# Fitting a nanobody to the helices of PatD

A helical surface that mixes exposed hydrophobic side chains with charged ones poses an awkward problem: a binder must cover the former without stranding the latter away from water. Here the binder is a nanobody, and the target is the heterocyst frequency control protein PatD from Argonema, possibly just one domain of it. All structures and effects below are computed, not measured.

Target: MLPPNLSVRYQKFQQALEQLQQTAAQEKADSVKLRDSFGEVQQIFQSQIANLSGNELDSATLPSVQSYLTEIDKELRLLSIDVMFLQAARRSETAQARLTKISDRLHTLIAYCQALLQVQ

Starting nanobody: EVQLVESGGGLVQPGGSLRLSCAASGVTFDDYIMGWFRQAPGKGREFVATHESVFGSDRTNYADSVKGRFTISRDNAGNSVYLQMNSLRAEDTAVYYCLFIEFSPNNPFDFKKYWGQGTQVTVSS

Predicted starting complex, target first:
């Protein structure tokens, strides 16, 4: 069961991910807007999620939350690399391939957040 | 310390082939990305190809300009990647740099890039 303060934090993180997804889905995605939205995802994760104490969770909930955090960490690492490669792209077809990968990862990350919020 | 050793560059005629190698040492290999970028005179570094060995899966990615002509492969035993370059063209002339990406254990947004010294590929008559 997710405490209310953790639930609010994961809701904020999901909202940041959804904003980035909307930016990445735009037909003529602005690289500055995409970078700013990614920076917001990073800031929210670091301030709201990465600093959570394990002692805020009961023993029945902790393993599930830790398992989702492990998967979120993996996807964020790959997302960070895809964003870096998008920033380096010189051709629109290369940029579009990276945007597709980014969108798929955001879908997965949002699904992890939704699953975490439903454990409560 | 991470060290990347590139080899296989040289002078070749249009239509020819070269095979680049990059060996990584000083790393622990659970998850990583290795690959190739290139830089022509007066230009920025351009993505060429990557091999991703992440979370139990292997994937390759190519710039559209090299698809069908270049093939990236890996030697698991030596932690080396290779770039087989076929049907070379004058526009492939560049310094080719090996890239290794190491993930931070504590911050998913923090990763380190390591570059090799570069190997010159010249495609000229």
């Amino acid at each position: 069961m997710l405490p209310p303060n953790l639930s609010v934090r994961y809701q904020k993180f999901q909202q940041a991910l959804e904003q980035l997804q909307q930016t990445a889905a735009q037909e003529k995605a602005d690289s500055v807007k995409l970078r700013d939205s990614f920076g917001e995802v990073q800031q929210i994760f670091q301030s709201q999620i990465a600093n959570l104490s394990g002692n805020e969770l009961d023993s029945a909930t902790l393993p599930s939350v830790q398992s989702y955090l492990t998967e979120i960490d993996k996807e964020l690492r790959l997302l960070s690399i895809d964003v870096m490669f998008l920033q380096a792209a010189r051709r629109s077809e290369t940029a579009q391939a990276r945007l597709t990968k980014i969108s798929d990862r955001l879908h997965t990350l949002i699904a992890y957040c939704q699953a975490l919020l439903q454990v409560q | 310390e991470v060290q990347l050793v590139e080899s296989g560059g040289g002078l070749v005629q249009p239509g020819g082939s070269l095979r680049l190698s990059c060996a990584a040492s000083g790393v622990t290999f659970d998850d990583y990305i290795m690959g190739w970028f290139r830089q022509a005179p007066g230009k920025g570094r351009e993505f060429v190809a990557t091999h991703e060995s992440v979370f139990g899966s292997d994937r390759t990615n190519y710039a559209d300009s090299v698809k069908g002509r270049f093939t990236i492969s890996r030697d698991n035993a030596g932690n080396s990647v290779y770039l087989q370059m076929n049907s070379l063209r004058a526009e492939d002339t560049a310094v080719y740099y090996c890239l290794f990406i190491e993930f931070s254990p504590n911050n998913p947004f923090d990763f380190k890039k390591y570059w090799g010294q570069g190997t010159q590929v010249t495609v000229s008559s």

Numbering is sequential along each chain. Mutations are always in the nanobody, and each mutant is compared with the baseline, the best design so far.

## Thr50Ile and Gly56Ser

Thr50Ile with Gly56Ser gives a predicted gain in affinity. In CDR2, both threonine and isoleucine at 50 meet target Phe85, but the fully nonpolar isoleucine plausibly suits that ring better. Position 56 makes no steady contact either way. Binder Glu52 and Arg59 also gain salt bridges to target Arg105 and Glu75, respectively. Both mutations enter the baseline.

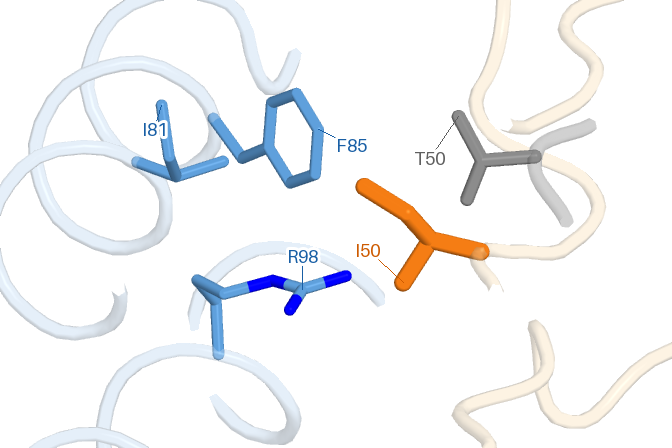
Thr50Ile beside target Ile81, Phe85 and Arg98, with the old side chain gray, the new one orange and target residues blue. In every panel, a dashed line is a polar contact in that particular model; only those that persist from model to model count as bonds in the text.

## Phe103Leu, Phe109His and Phe111Val

The complex bearing Phe103Leu, Phe109His and Phe111Val is likely much looser, and has no reliable pose. In the baseline's CDR3, Phe103 covers target Arg77 and Ile81, Phe109 nestles among Phe38, Gln42, Phe45, Gln46 and Leu76, and Phe111 spans Ser80, Ile81 and Met84. Smaller or more polar replacements probably bury too little of this surface.

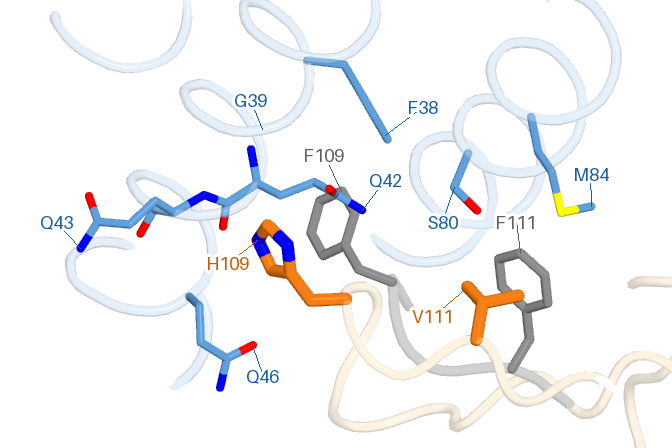
Phe109His and Phe111Val near target Phe38, Gln42, Gln46, Ser80 and Met84.

## Asp31Thr, Asn107Arg and Phe111Pro

In silico, Asp31Thr, Asn107Arg and Phe111Pro should lower affinity sharply. The mutant cannot be placed with confidence. It gives up CDR1's salt bridge to target Arg77, the asparagine that hydrogen-bonds to target Gln46, and the ring over target Met84; any could matter.

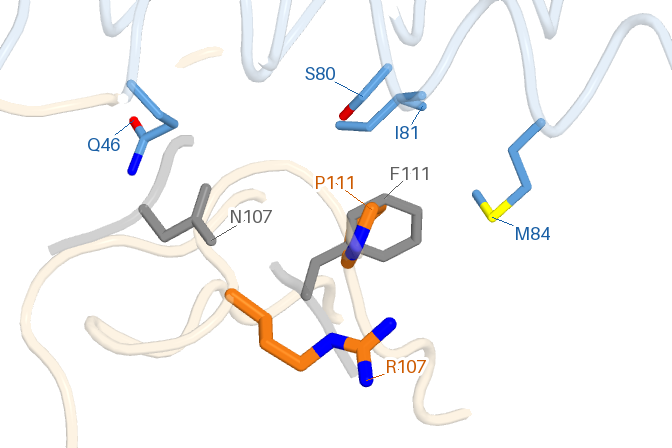
Phe111Pro and Asn107Arg with target Gln46, Ser80, Ile81 and Met84.

## Ile50Thr and Pro108Val

With Ile50Thr and Pro108Val, predicted recognition deteriorates badly. Thr50 still touches target Phe85. In CDR3, Val108 keeps proline's contacts with target Phe45, Leu76 and Arg77 and adds Asp73, but loses the backbone hydrogen bond to Ser80. Binder Arg59 also loses its salt bridge. Either mutation could be responsible.

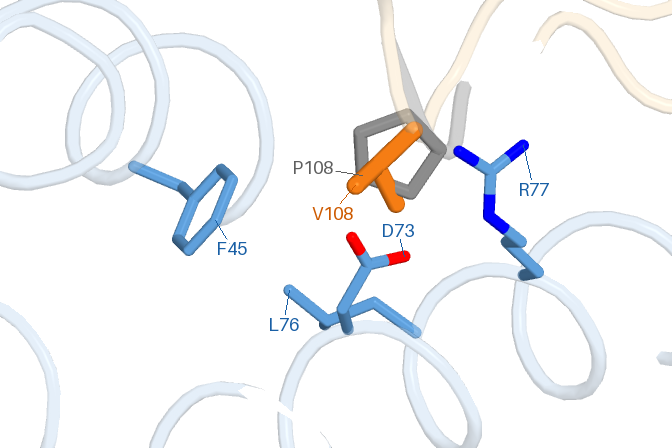
Pro108Val among target Phe45, Asp73, Leu76 and Arg77.

## Ile101Thr and Phe109Tyr

I read Ile101Thr with Phe109Tyr as a large loss for predicted binding. No dependable pose emerges. Both bring hydroxyls into largely nonpolar CDR3 contacts, at target Ile81 and around target Phe45 respectively, and burying an unpartnered hydroxyl is usually costly.

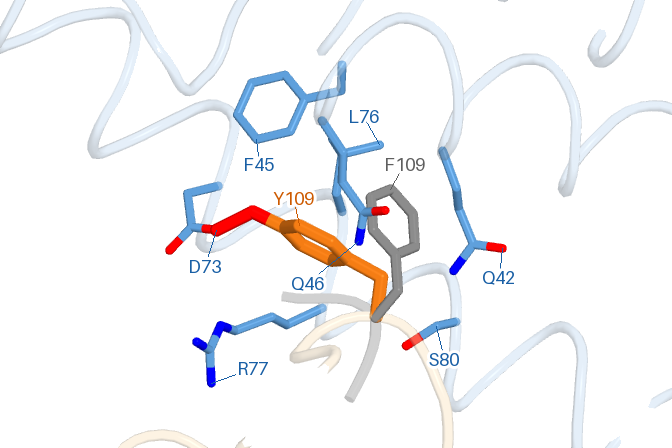
Phe109Tyr near target Gln42, Phe45, Gln46 and Leu76.

## Phe103Tyr and Ser104Glu

The computed effect of Phe103Tyr with Ser104Glu is strongly unfavorable. Yet Tyr103 still lies against target Arg77 and Ile81 and adds a hydrogen bond to the Arg77 backbone, while Glu104 keeps serine's backbone bond to that residue. The contacts do not explain this result.

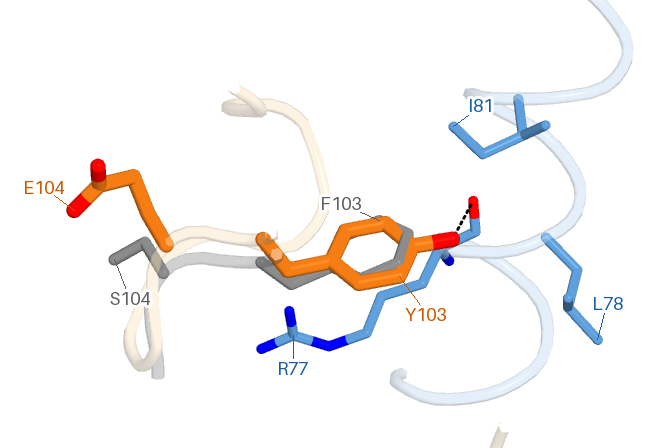
Phe103Tyr and Ser104Glu beside target Arg77, Leu78 and Ile81.

## Phe55Leu, Asp58Gly and Pro108Val

Phe55Leu, Asp58Gly and Pro108Val give a predicted gain in affinity. In CDR2, residue 55 trades target Lys74 and Arg77 for Leu78, a natural partner for leucine, while 58 stays out of steady contact. Val108 again adds target Asp73 and loses the Ser80 bond, so that exchange is tolerable in this company. All three join the baseline, with credit unresolved.

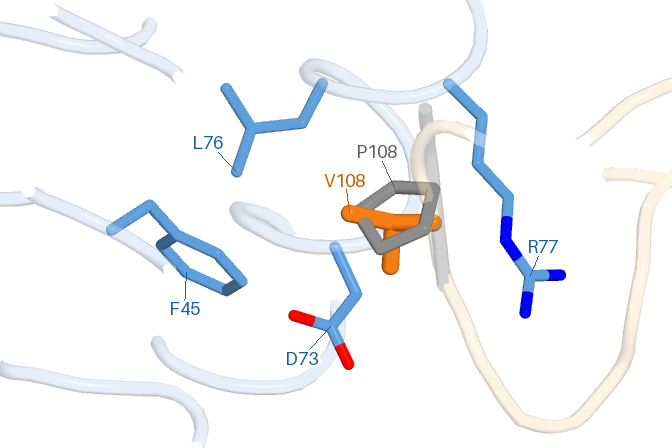
Pro108Val against target Phe45, Asp73, Leu76 and Arg77.

## Ser56Gly, Gly58Asp and Val108Pro

The complex carrying the reversions Ser56Gly, Gly58Asp and Val108Pro is likely far looser. Pro108 gives up target Asp73 without recovering the Ser80 bond, and binder Asp31 loses its salt bridge to target Arg77. Neither 56 nor 58 steadily touches the target, so any effect there may run through loop shape.

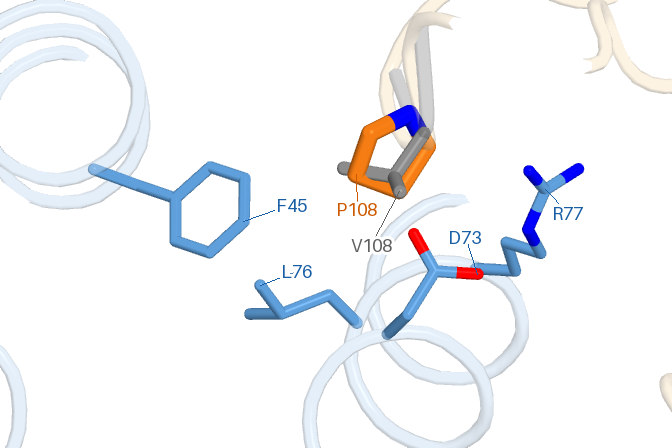
Val108Pro with target Phe45, Asp73, Leu76 and Arg77.

## Ser56Asn, Phe109Tyr and Phe111Trp

In silico, Ser56Asn, Phe109Tyr and Phe111Trp should weaken binding greatly. The pose becomes uncertain. Ser56 has no steady contact to lose, so I suspect the enlarged rings, which may not fit against target Phe45 and Met84.

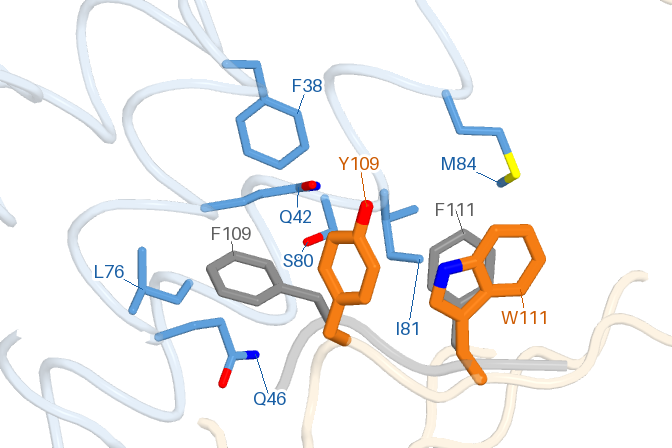
Phe109Tyr and Phe111Trp, laid onto the baseline's pose, near target Phe38, Leu76, Ile81 and Met84.

## Pro105Gln, Phe109Tyr and Phe111Ser

With Pro105Gln, Phe109Tyr and Phe111Ser, modelled recognition deteriorates severely, leaving no trustworthy pose. Pro105 only grazes target Arg77, though it may stiffen CDR3. Serine at 111 can hardly cover target Ile81 and Met84, and Tyr109 again brings a hydroxyl to a mostly nonpolar patch.

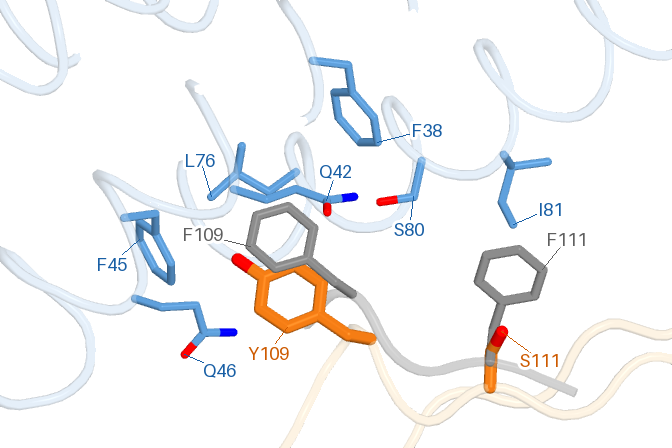
Phe109Tyr and Phe111Ser, laid onto the baseline's pose, near target Phe38, Phe45, Ser80 and Ile81.

## Leu55Asp, Leu99Phe and Phe103Leu

To my eye, Leu55Asp, Leu99Phe and Phe103Leu are a heavy loss for predicted binding. With placement unresolved, I can only infer why. Asp55 puts a charge where leucine meets target Leu78, Phe99 in CDR3 may crowd target Phe85, and Leu103 offers target Arg77 no ring.

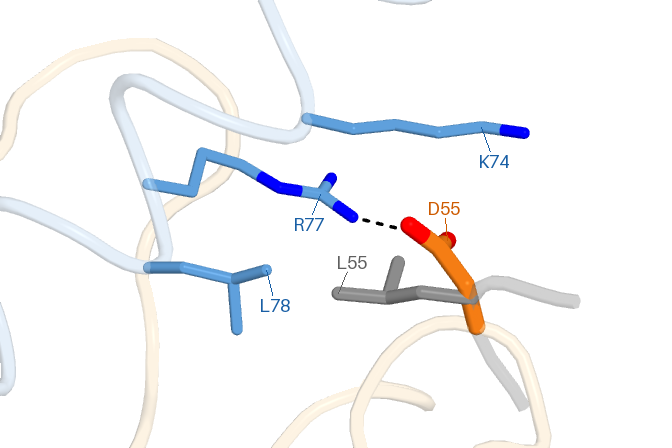
Leu55Asp beside target Lys74, Arg77 and Leu78.

## Ser56Asp and Ile101Ala

The computed effect of Ser56Asp with Ile101Ala is very unfavorable, and no convincing complex forms. Alanine probably leaves a gap where Ile101 meets target Ile81, although the new charge in CDR2 may contribute.

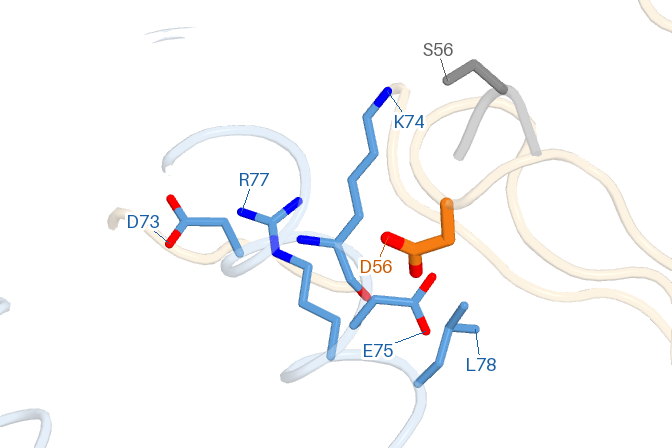
Ser56Asp, laid onto the baseline's pose, near target Asp73, Lys74 and Glu75.

## Leu55Asn and Phe103Tyr

Leu55Asn with Phe103Tyr brings a large predicted loss of affinity, with no reliable pose. Asparagine is close to leucine in size but polar, so probably suits target Leu78 poorly. Tyr103, which alters the ring over target Arg77 and Ile81, appears in another losing pair.

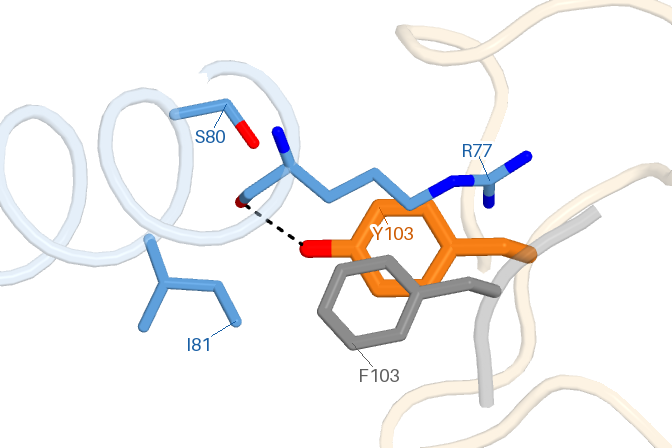
Phe103Tyr with target Arg77, Ser80 and Ile81.

## Glu52Gln and Phe103Ser

The complex bearing Glu52Gln and Phe103Ser is likely much looser, its geometry uncertain. Glutamine keeps the shape that lies against target Leu78 but lacks the charge for the Arg105 salt bridge. Serine removes the ring covering target Arg77 and Ile81.

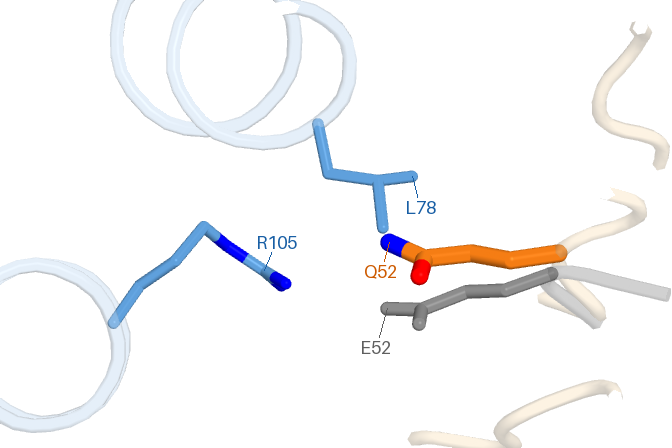
Glu52Gln, laid onto the baseline's pose, beside target Leu78 and Arg105.

## Phe29Ser, Ile50Thr and Lys113Pro

In silico, Phe29Ser, Ile50Thr and Lys113Pro should lower affinity. Residue 29 in CDR1 has no steady contact before or after, while Pro113 in CDR3 abandons lysine's contact with target Met84. Thr50 still reaches target Phe85, but each comparison involving this position favors the design with isoleucine, albeit always alongside other mutations.

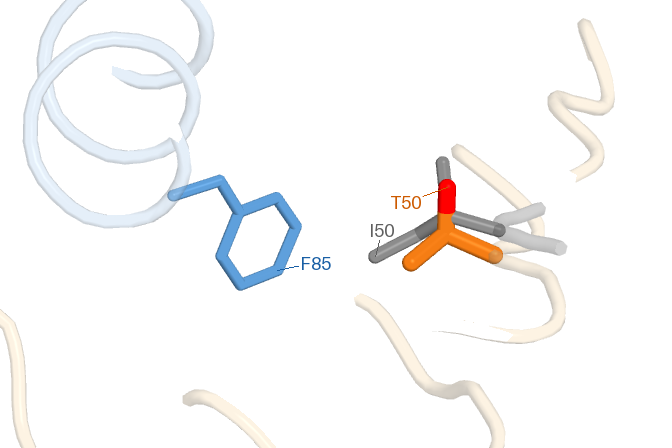
Ile50Thr against target Phe85.

## Glu52Tyr and Phe103Gln

With Glu52Tyr and Phe103Gln, predicted recognition deteriorates sharply. Tyr52 keeps target Leu78, reaches Ile81 and hydrogen-bonds to Asp82, but forfeits the Arg105 salt bridge. Gln103 bonds to the target's Arg77 backbone yet leaves Ile81. Binder Asp31 and Arg59 lose their salt bridges too, and the new hydrogen bonds apparently cannot compensate.

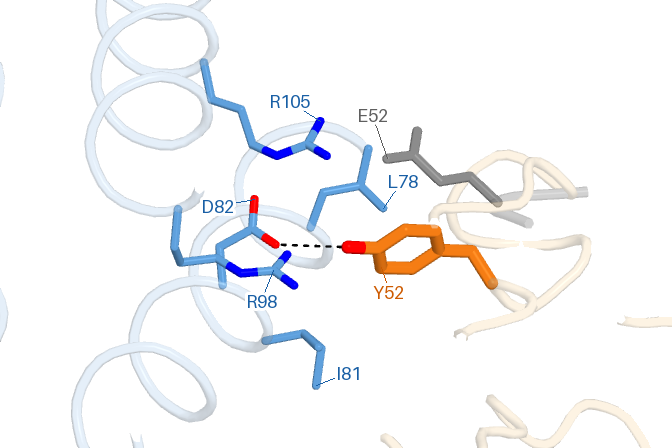
Glu52Tyr among target Leu78, Ile81, Asp82 and Arg105.

## Asn107Phe and Phe109Val

As I see it, Asn107Phe with Phe109Val is a major loss for modelled binding. Phe107 swaps the hydrogen bond to target Gln46 for contacts with Phe45, Ala50, Leu69 and Asp73. Val109 gains a backbone bond to target Gln42 but leaves Phe38 and Gln46, and binder Val108 loses target Phe45 and Asp73. A ring at 107 seems no substitute for one at 109.

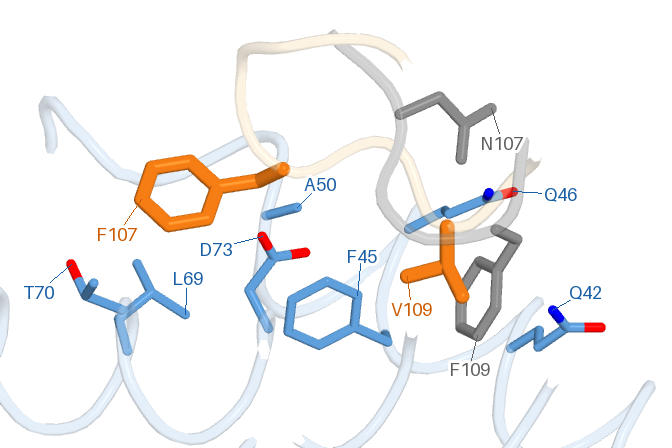
Phe109Val and Asn107Phe near target Gln42, Phe45, Gln46, Ala50 and Leu69.

## Ser56Pro, Leu99Ala and Asn107Ser

The computed effect of Ser56Pro, Leu99Ala and Asn107Ser is strongly unfavorable, and the pose is doubtful. Proline may distort CDR2, alanine offers target Phe85 less surface, and serine may be too short to reach target Gln46.

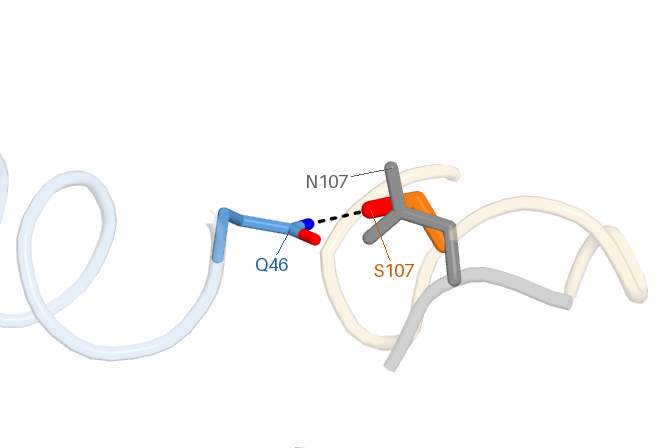
Asn107Ser beside target Gln46.

## What PatD wants from a binder

The best design carries Thr50Ile, Phe55Leu, Gly56Ser, Asp58Gly and Pro108Val. It is predicted to bind far better than the start, with a confidently modelled interface.

Final nanobody: EVQLVESGGGLVQPGGSLRLSCAASGVTFDDYIMGWFRQAPGKGREFVAIHESVLSSGRTNYADSVKGRFTISRDNAGNSVYLQMNSLRAEDTAVYYCLFIEFSPNNVFDFKKYWGQGTQVTVSS

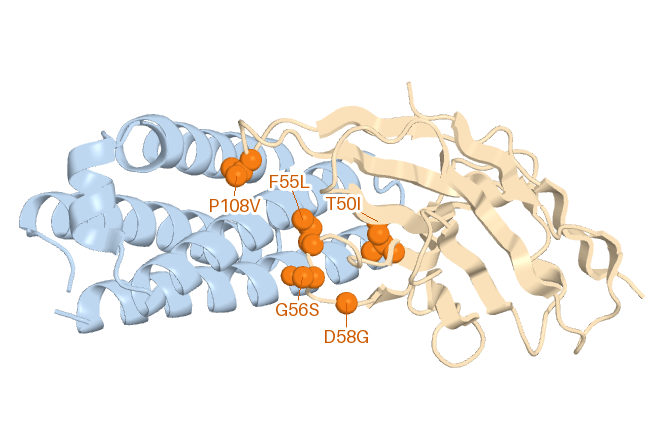
The final complex, with the target pale blue, the binder pale orange and side chains that differ from the start as orange spheres.

Because no mutation is tested alone, these preferences are inferences. The predictions favor phenylalanines in CDR3: Phe103 over target Arg77 and Ile81, Phe109 against target Phe38, Phe45 and Leu76, and Phe111 over target Ile81 and Met84. Around them they favor aliphatic side chains, with Ile50 and Leu99 on target Phe85, Leu55 on target Leu78, Ile101 on target Ile81 and, in this background, Val108 by target Phe45.

The favored polar contacts pair binder Asp31, Glu52, Arg59 and Asn107 with target Arg77, Arg105, Glu75 and Gln46, respectively. The predictions argue against shrinking, enlarging or hydroxylating the CDR3 rings, putting polar groups on the hydrophobic patches, and trading salt bridges for hydrogen bonds.